# Changing a nanobody against an archaeal TFIIB-like domain

The target is a transcription factor TFIIB cyclin-like domain-containing protein from a Nitrosopumilales archaeon, possibly just one domain of it.

Target sequence: MVIELDIRIPTVDPIKCIARIANQINLNQKIKQKAIKIMNAAIKSALSAGKSPMGLAASTLYLSCLINGCNNMGQTVFAQTAGVTEVTIRNICKNLRNHLDLS

Starting nanobody: QVQLVESGGGLVQAGGSLRLSCAASGSISGADRIGWYRQAPGKQRELVAAIIRFYDTVYADSVKGRFTISRDNAKNTVYLQMNSLKPGDTAVYYCNLFQEPGGEVYNYWGQGTQVTVSS

The site combines helical target residues, including Tyr62, Leu66, Ile67 and Cys93, with the Gly69 to Gly74 loop and the chain's tail. Numbering runs sequentially along each chain, without an antibody scheme. All structures and binding effects here come from computation rather than measurement. Each round modifies the incumbent, the best design so far.

## Round 1: F98Y

What does adding a hydroxyl to this CDR3 ring do?

Result: Binding is expected to stay about the same, so the incumbent remains. Tyr98 keeps phenylalanine's contact with target Leu66 and also reaches Asn71. The pose shifts, and binder Arg33 gains a hydrogen bond to target Asn71 while losing one to Leu66's backbone. Gains and losses may cancel.

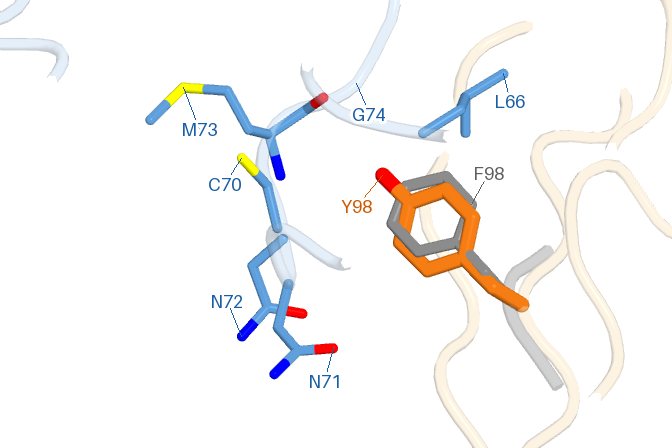
F98Y near target Leu66 and Asn71, with the old side chain gray, the new one orange and target residues blue. Only one of the repeated predictions is pictured each time, with dashes for its possible hydrogen bonds; the description keeps to bonds found in a majority of the models.

## Round 2: N107D

Can an acid stand in for this CDR3 amide?

Result: The variant is expected to be a weaker binder. Asn107 hydrogen-bonds to target Asn71, which Asp107 hardly reaches. Aspartate's side chain can accept hydrogen bonds but cannot donate them, which may matter here.

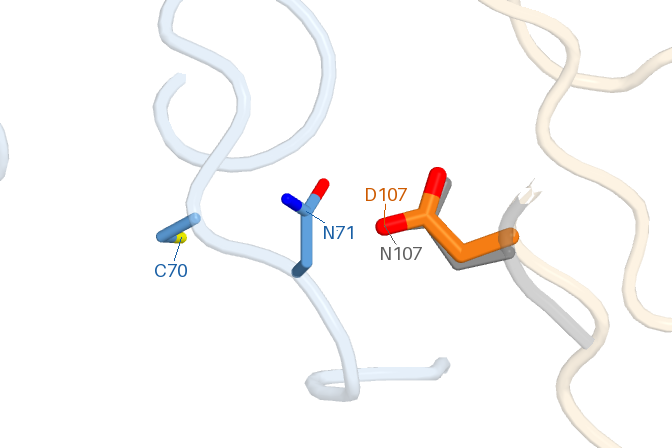
N107D beside target Cys70 and Asn71.

## Round 3: I52W

How does a larger hydrophobic residue fare here in CDR2?

Result: Expect a much weaker binder. Ile52 rests against target Leu66 and Ile67, whereas tryptophan yields no reliable pose. Its double ring is probably too bulky for the space.

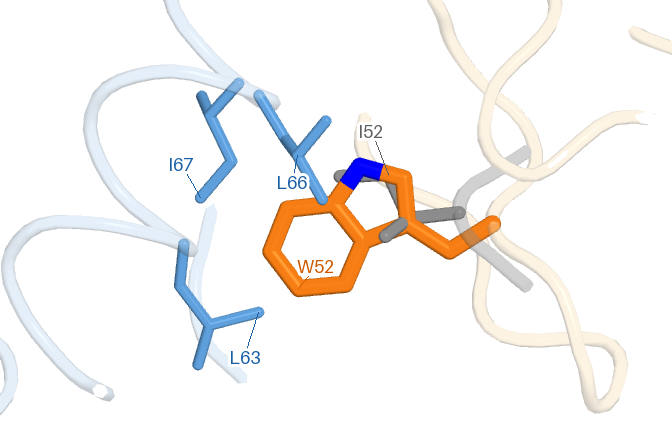
I52W laid onto the earlier pose, with target Leu63, Leu66 and Ile67.

## Round 4: D32E

What if this CDR1 acid grows by one carbon?

Result: This design is expected to be a stronger binder and becomes the incumbent. Both acids only graze target Tyr62, Leu66 and Gln75, so the contacts do not explain the gain.

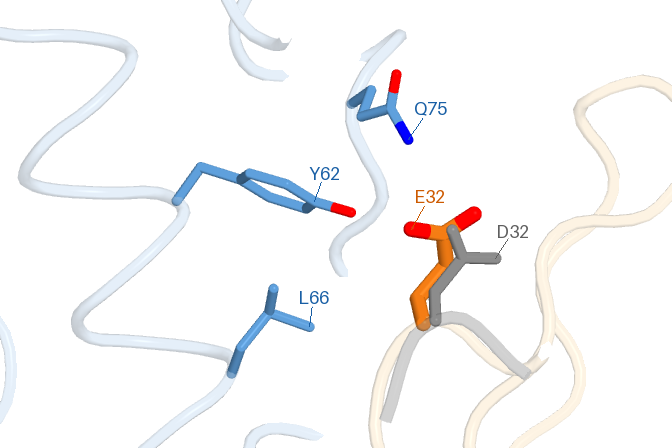
D32E near target Tyr62, Leu66 and Gln75.

## Round 5: V105R

What happens when a CDR3 valine becomes arginine?

Result: A much weaker binder is expected. Val105 lies against target Asn72, but with arginine no dependable pose emerges. A long, charged side chain may fit poorly beside this loop.

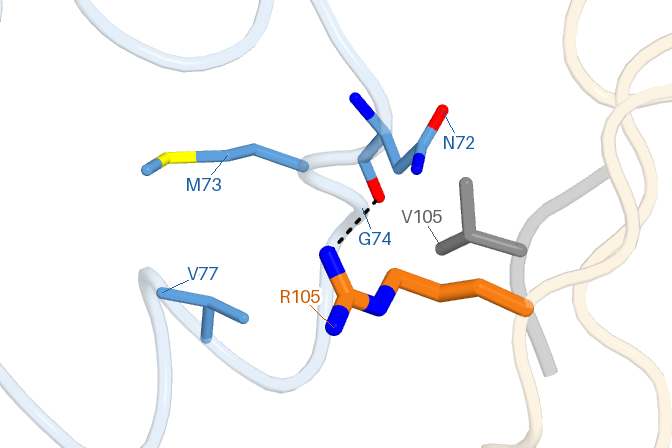
V105R with target Asn72, Met73 and Val77.

## Round 6: N107H

Does a polar ring suit this CDR3 position?

Result: Histidine is expected to make a much weaker binder. Its hydrogen bond and packing go to target Asn72, whereas asparagine's go to Asn71. Binder Arg33 and Tyr37 lose hydrogen bonds to the backbone of target Cys70 and Leu66, respectively. A new salt bridge from binder Glu32 to target Arg90 apparently cannot compensate, and binder Arg53 now sits near that same positive charge.

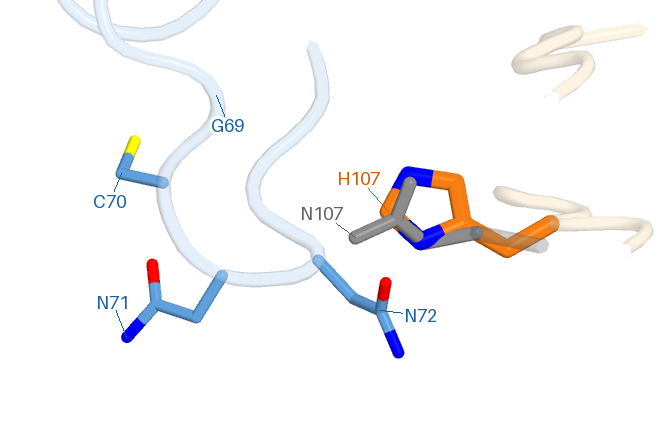
N107H beside target Asn71 and Asn72.

## Round 7: G30S/G102Y/V105R

What if arginine comes with replacements for a CDR1 glycine and a CDR3 glycine?

Result: The trio is expected to be a much weaker binder. Neither glycine has a steady target contact, Val105 touches target Asn72, and the variant finds no convincing pose. V105R alone behaves the same way, so we learn little about the other changes.

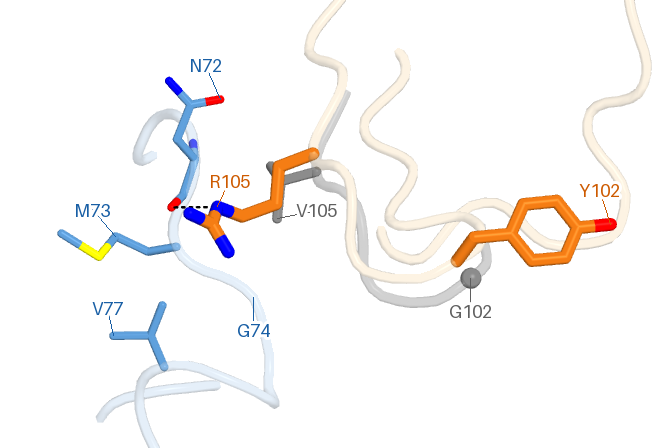
V105R and G102Y with target Asn72, Met73 and Val77.

## Round 8: F98Y

How does the CDR3 tyrosine fare with Glu32 in place?

Result: Here it is expected to give a weaker binder. Tyr98 retains target Leu66, reaches Asn71 and hydrogen-bonds to Met73's backbone. However, binder Asn107 loses its packing against target Asn71, and binder Trp109 its hydrogen bond there. The new contacts may come at their neighbours' expense.

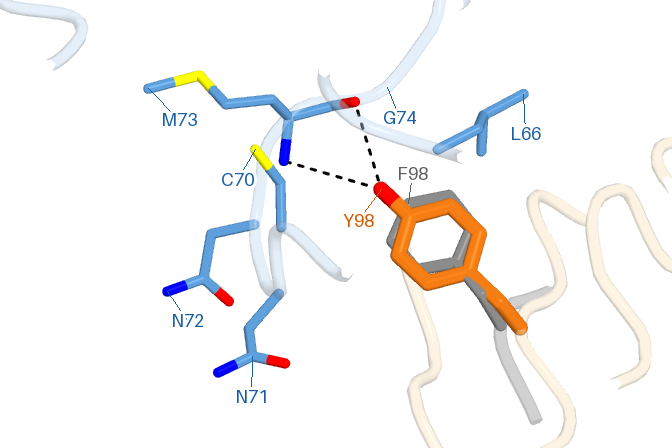
F98Y among target Leu66, Asn71 and Met73.

## Round 9: I52V/V58T/F98Y

And if that tyrosine accompanies a smaller residue and a more polar one in CDR2?

Result: Together they are expected to make a stronger binder, and all three enter the incumbent. Val52 keeps target Leu66 but leaves Ile67, which Thr58 touches as valine did. Tyr98 again adds target Asn71 and Met73's backbone. Binder Arg33 and Tyr37 gain hydrogen bonds to target Asn71, while Tyr37 gives up those to the backbone of Leu66 and Ile67. Since F98Y alone brings no gain, the combination probably matters, though no single change can take credit.

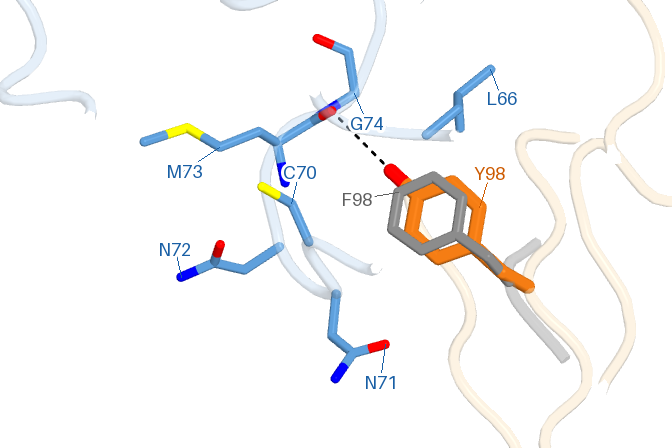
F98Y in this combination, with target Leu66, Asn71 and Met73.

## Round 10: F54V/Y55L/T58M

What follows if CDR2 trades its rings for aliphatic side chains and takes on a methionine?

Result: We should expect a weaker binder. In a shifted pose, Val54 keeps target Cys93 but loses Tyr62 and Arg90. Leu55 meets target Leu63 and Arg97, without tyrosine's hydrogen bonds to Lys34 and Leu102's backbone. Met58 adds target Leu102 to its Ile67 contact. The missing rings are plausible causes, but neither is tested alone.

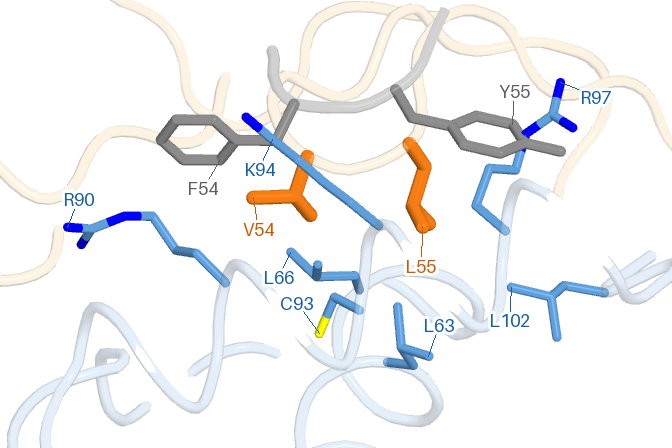
Y55L and F54V near target Leu63, Cys93 and Arg97, with the old binder laid onto the new pose.

## Round 11: Y98V/E100D/N107D

How does CDR3 respond to a smaller hydrophobic residue, a shorter acid and an added charge?

Result: The expectation is a weaker binder. Val98 loses target Leu66 and Met73 and only brushes Asn71. Asp100 preserves glutamate's hydrogen bond to target Tyr62 and adds bonding to Gln75, while Asp107, like asparagine, bonds to Asn71. These polar contacts may not repay the lost ring, although the changes cannot be separated.

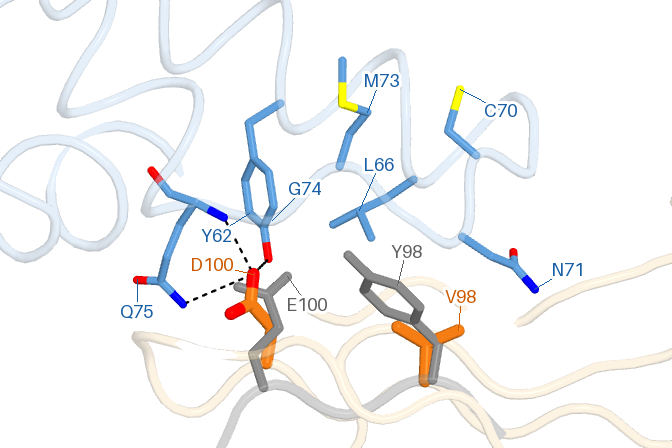
E100D and Y98V with target Tyr62, Leu66, Asn71 and Gln75.

## Round 12: Y55M/N96L/Y98T

What about replacing a tyrosine in each of CDR2 and CDR3, and adding a CDR3 leucine?

Result: This combination is expected to be a weaker binder. The pose moves, taking Met55 away from tyrosine's partners, target Lys34, Ile67 and Leu102, toward Tyr62, Leu66 and Cys93. Leu96 packs against target Asn71, which asparagine only skimmed, but Thr98 scarcely reaches it. Binder Arg33 also loses its hydrogen bond there. The tyrosines may help hold the pose.

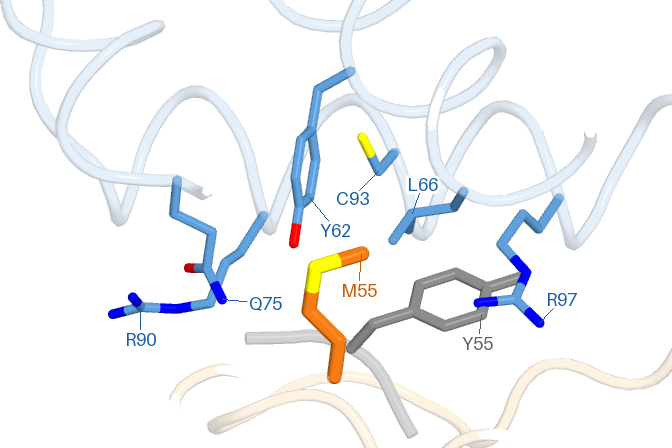
Y55M near target Tyr62, Leu66 and Cys93, with the old binder laid onto the new pose.

## Round 13: N107D

What does this CDR3 aspartate do alone in the current incumbent?

Result: Again a weaker binder is expected. Asp107 still lies against target Asn71 but loses asparagine's hydrogen bond to its backbone, consistent with a preference for the neutral amide.

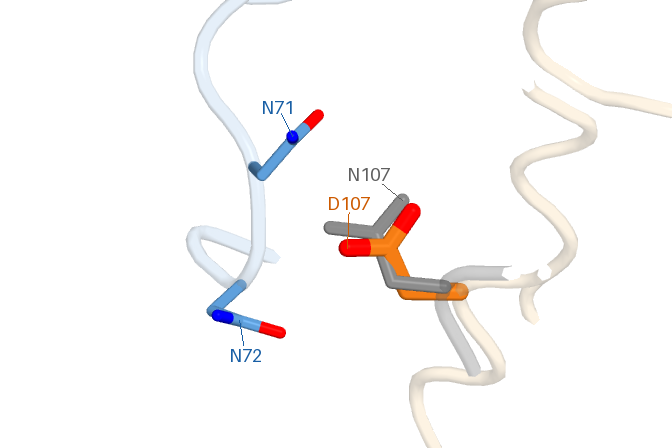
N107D beside target Asn71 and Asn72.

## Round 14: Y98D

Can an acid replace the CDR3 tyrosine?

Result: Aspartate is expected to give a much weaker binder. Tyr98 spans target Leu66 and Asn71 and bonds to Met73's backbone, while the variant has no trustworthy pose. Putting a charge in place of a ring beside leucine is probably costly.

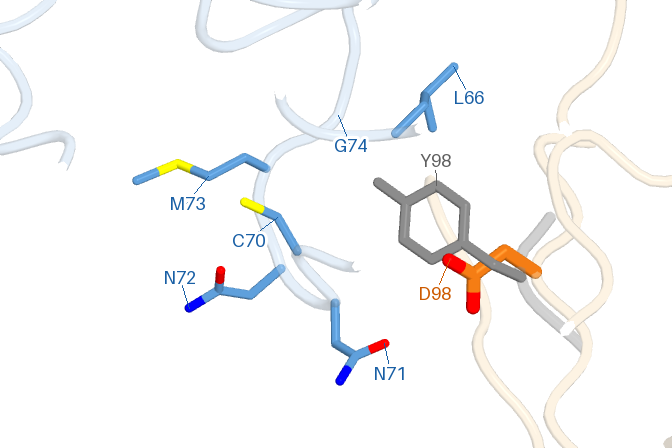
Y98D laid onto the earlier pose, with target Leu66, Asn71 and Met73.

## Round 15: D56G

What happens when a CDR2 side chain is removed altogether?

Result: The design is expected to be a stronger binder and takes over as incumbent. Neither Asp56 nor Gly56 steadily touches the target. Elsewhere, binder Leu47, Val52 and Tyr55 gain packing against target Gly69, Ile67 and Lys34, respectively, while binder Phe54 leaves target Tyr62. Glycine's flexibility, or the removed charge, may let CDR2 settle better.

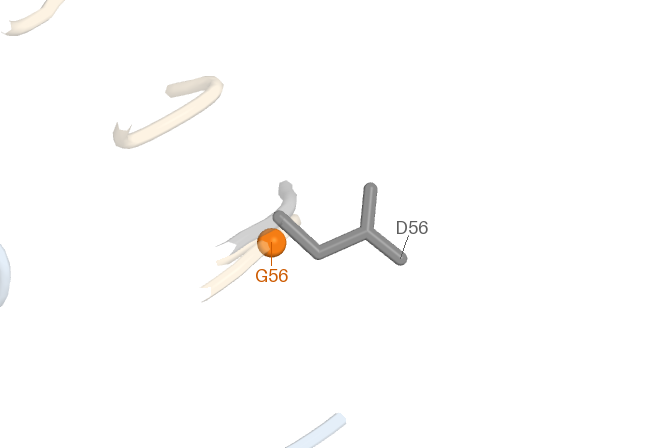
D56G, with no target residue close enough to be drawn.

## Round 16: F54I/Y55W/G103A

What if CDR2 loses one ring and enlarges another, while a CDR3 glycine gains a methyl?

Result: These changes are expected to yield a weaker binder. Ile54 keeps target Cys93 and swaps Lys94 for Arg90. Trp55 spreads onto target Leu63, Leu96 and Arg97 but lacks tyrosine's hydrogen bonds to Lys34 and Leu102. Ala103 loses glycine's backbone hydrogen bond to target Thr76. Broader packing may not offset these lost bonds, though no change is isolated.

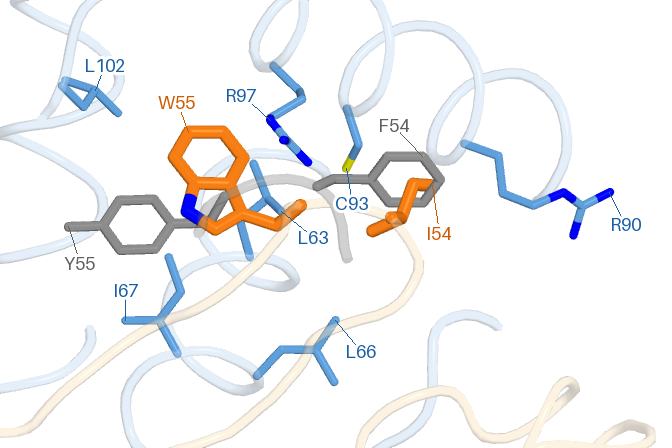
Y55W and F54I near target Leu63, Ile67, Cys93 and Leu102.

## The resulting design

The best design carries D32E/I52V/D56G/V58T/F98Y. It is expected to be a much stronger binder than the start, and its interface is predicted with confidence.

Final nanobody: QVQLVESGGGLVQAGGSLRLSCAASGSISGAERIGWYRQAPGKQRELVAAIVRFYGTTYADSVKGRFTISRDNAKNTVYLQMNSLKPGDTAVYYCNLYQEPGGEVYNYWGQGTQVTVSS

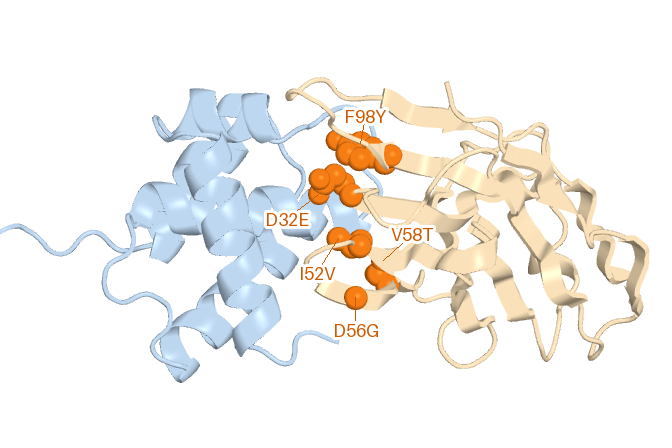
The whole complex, with the target pale blue, the binder pale orange and side chains that differ from the start as orange spheres.

## What does this target want from a binder?

The predictions favor compact side chains, binder Val52 and Thr58, over the hydrophobic patch at target Leu66 and Ile67. Binder Tyr98 bridges target Leu66 and Asn71, but is favored only alongside those CDR2 changes. Around target Asn71 and its loop, the preferred design places hydrogen-bond donors: binder Arg33, Tyr37 and Asn107.

It also retains binder Phe54 against target Cys93 and Lys94, Tyr55 bonding to target Lys34 and Leu102, Glu100 bonding to target Tyr62 and Gln75, and Gly103 beside target Thr76. These are only replaced in groups, so their individual importance is less certain. Binder Glu32 and Gly56 are favored despite little or no direct contact.

On the binder, the predictions argue against tryptophan at 52, aspartate at 98, arginine at 105, and aspartate or histidine at 107. They favor judging each new contact together with what it displaces.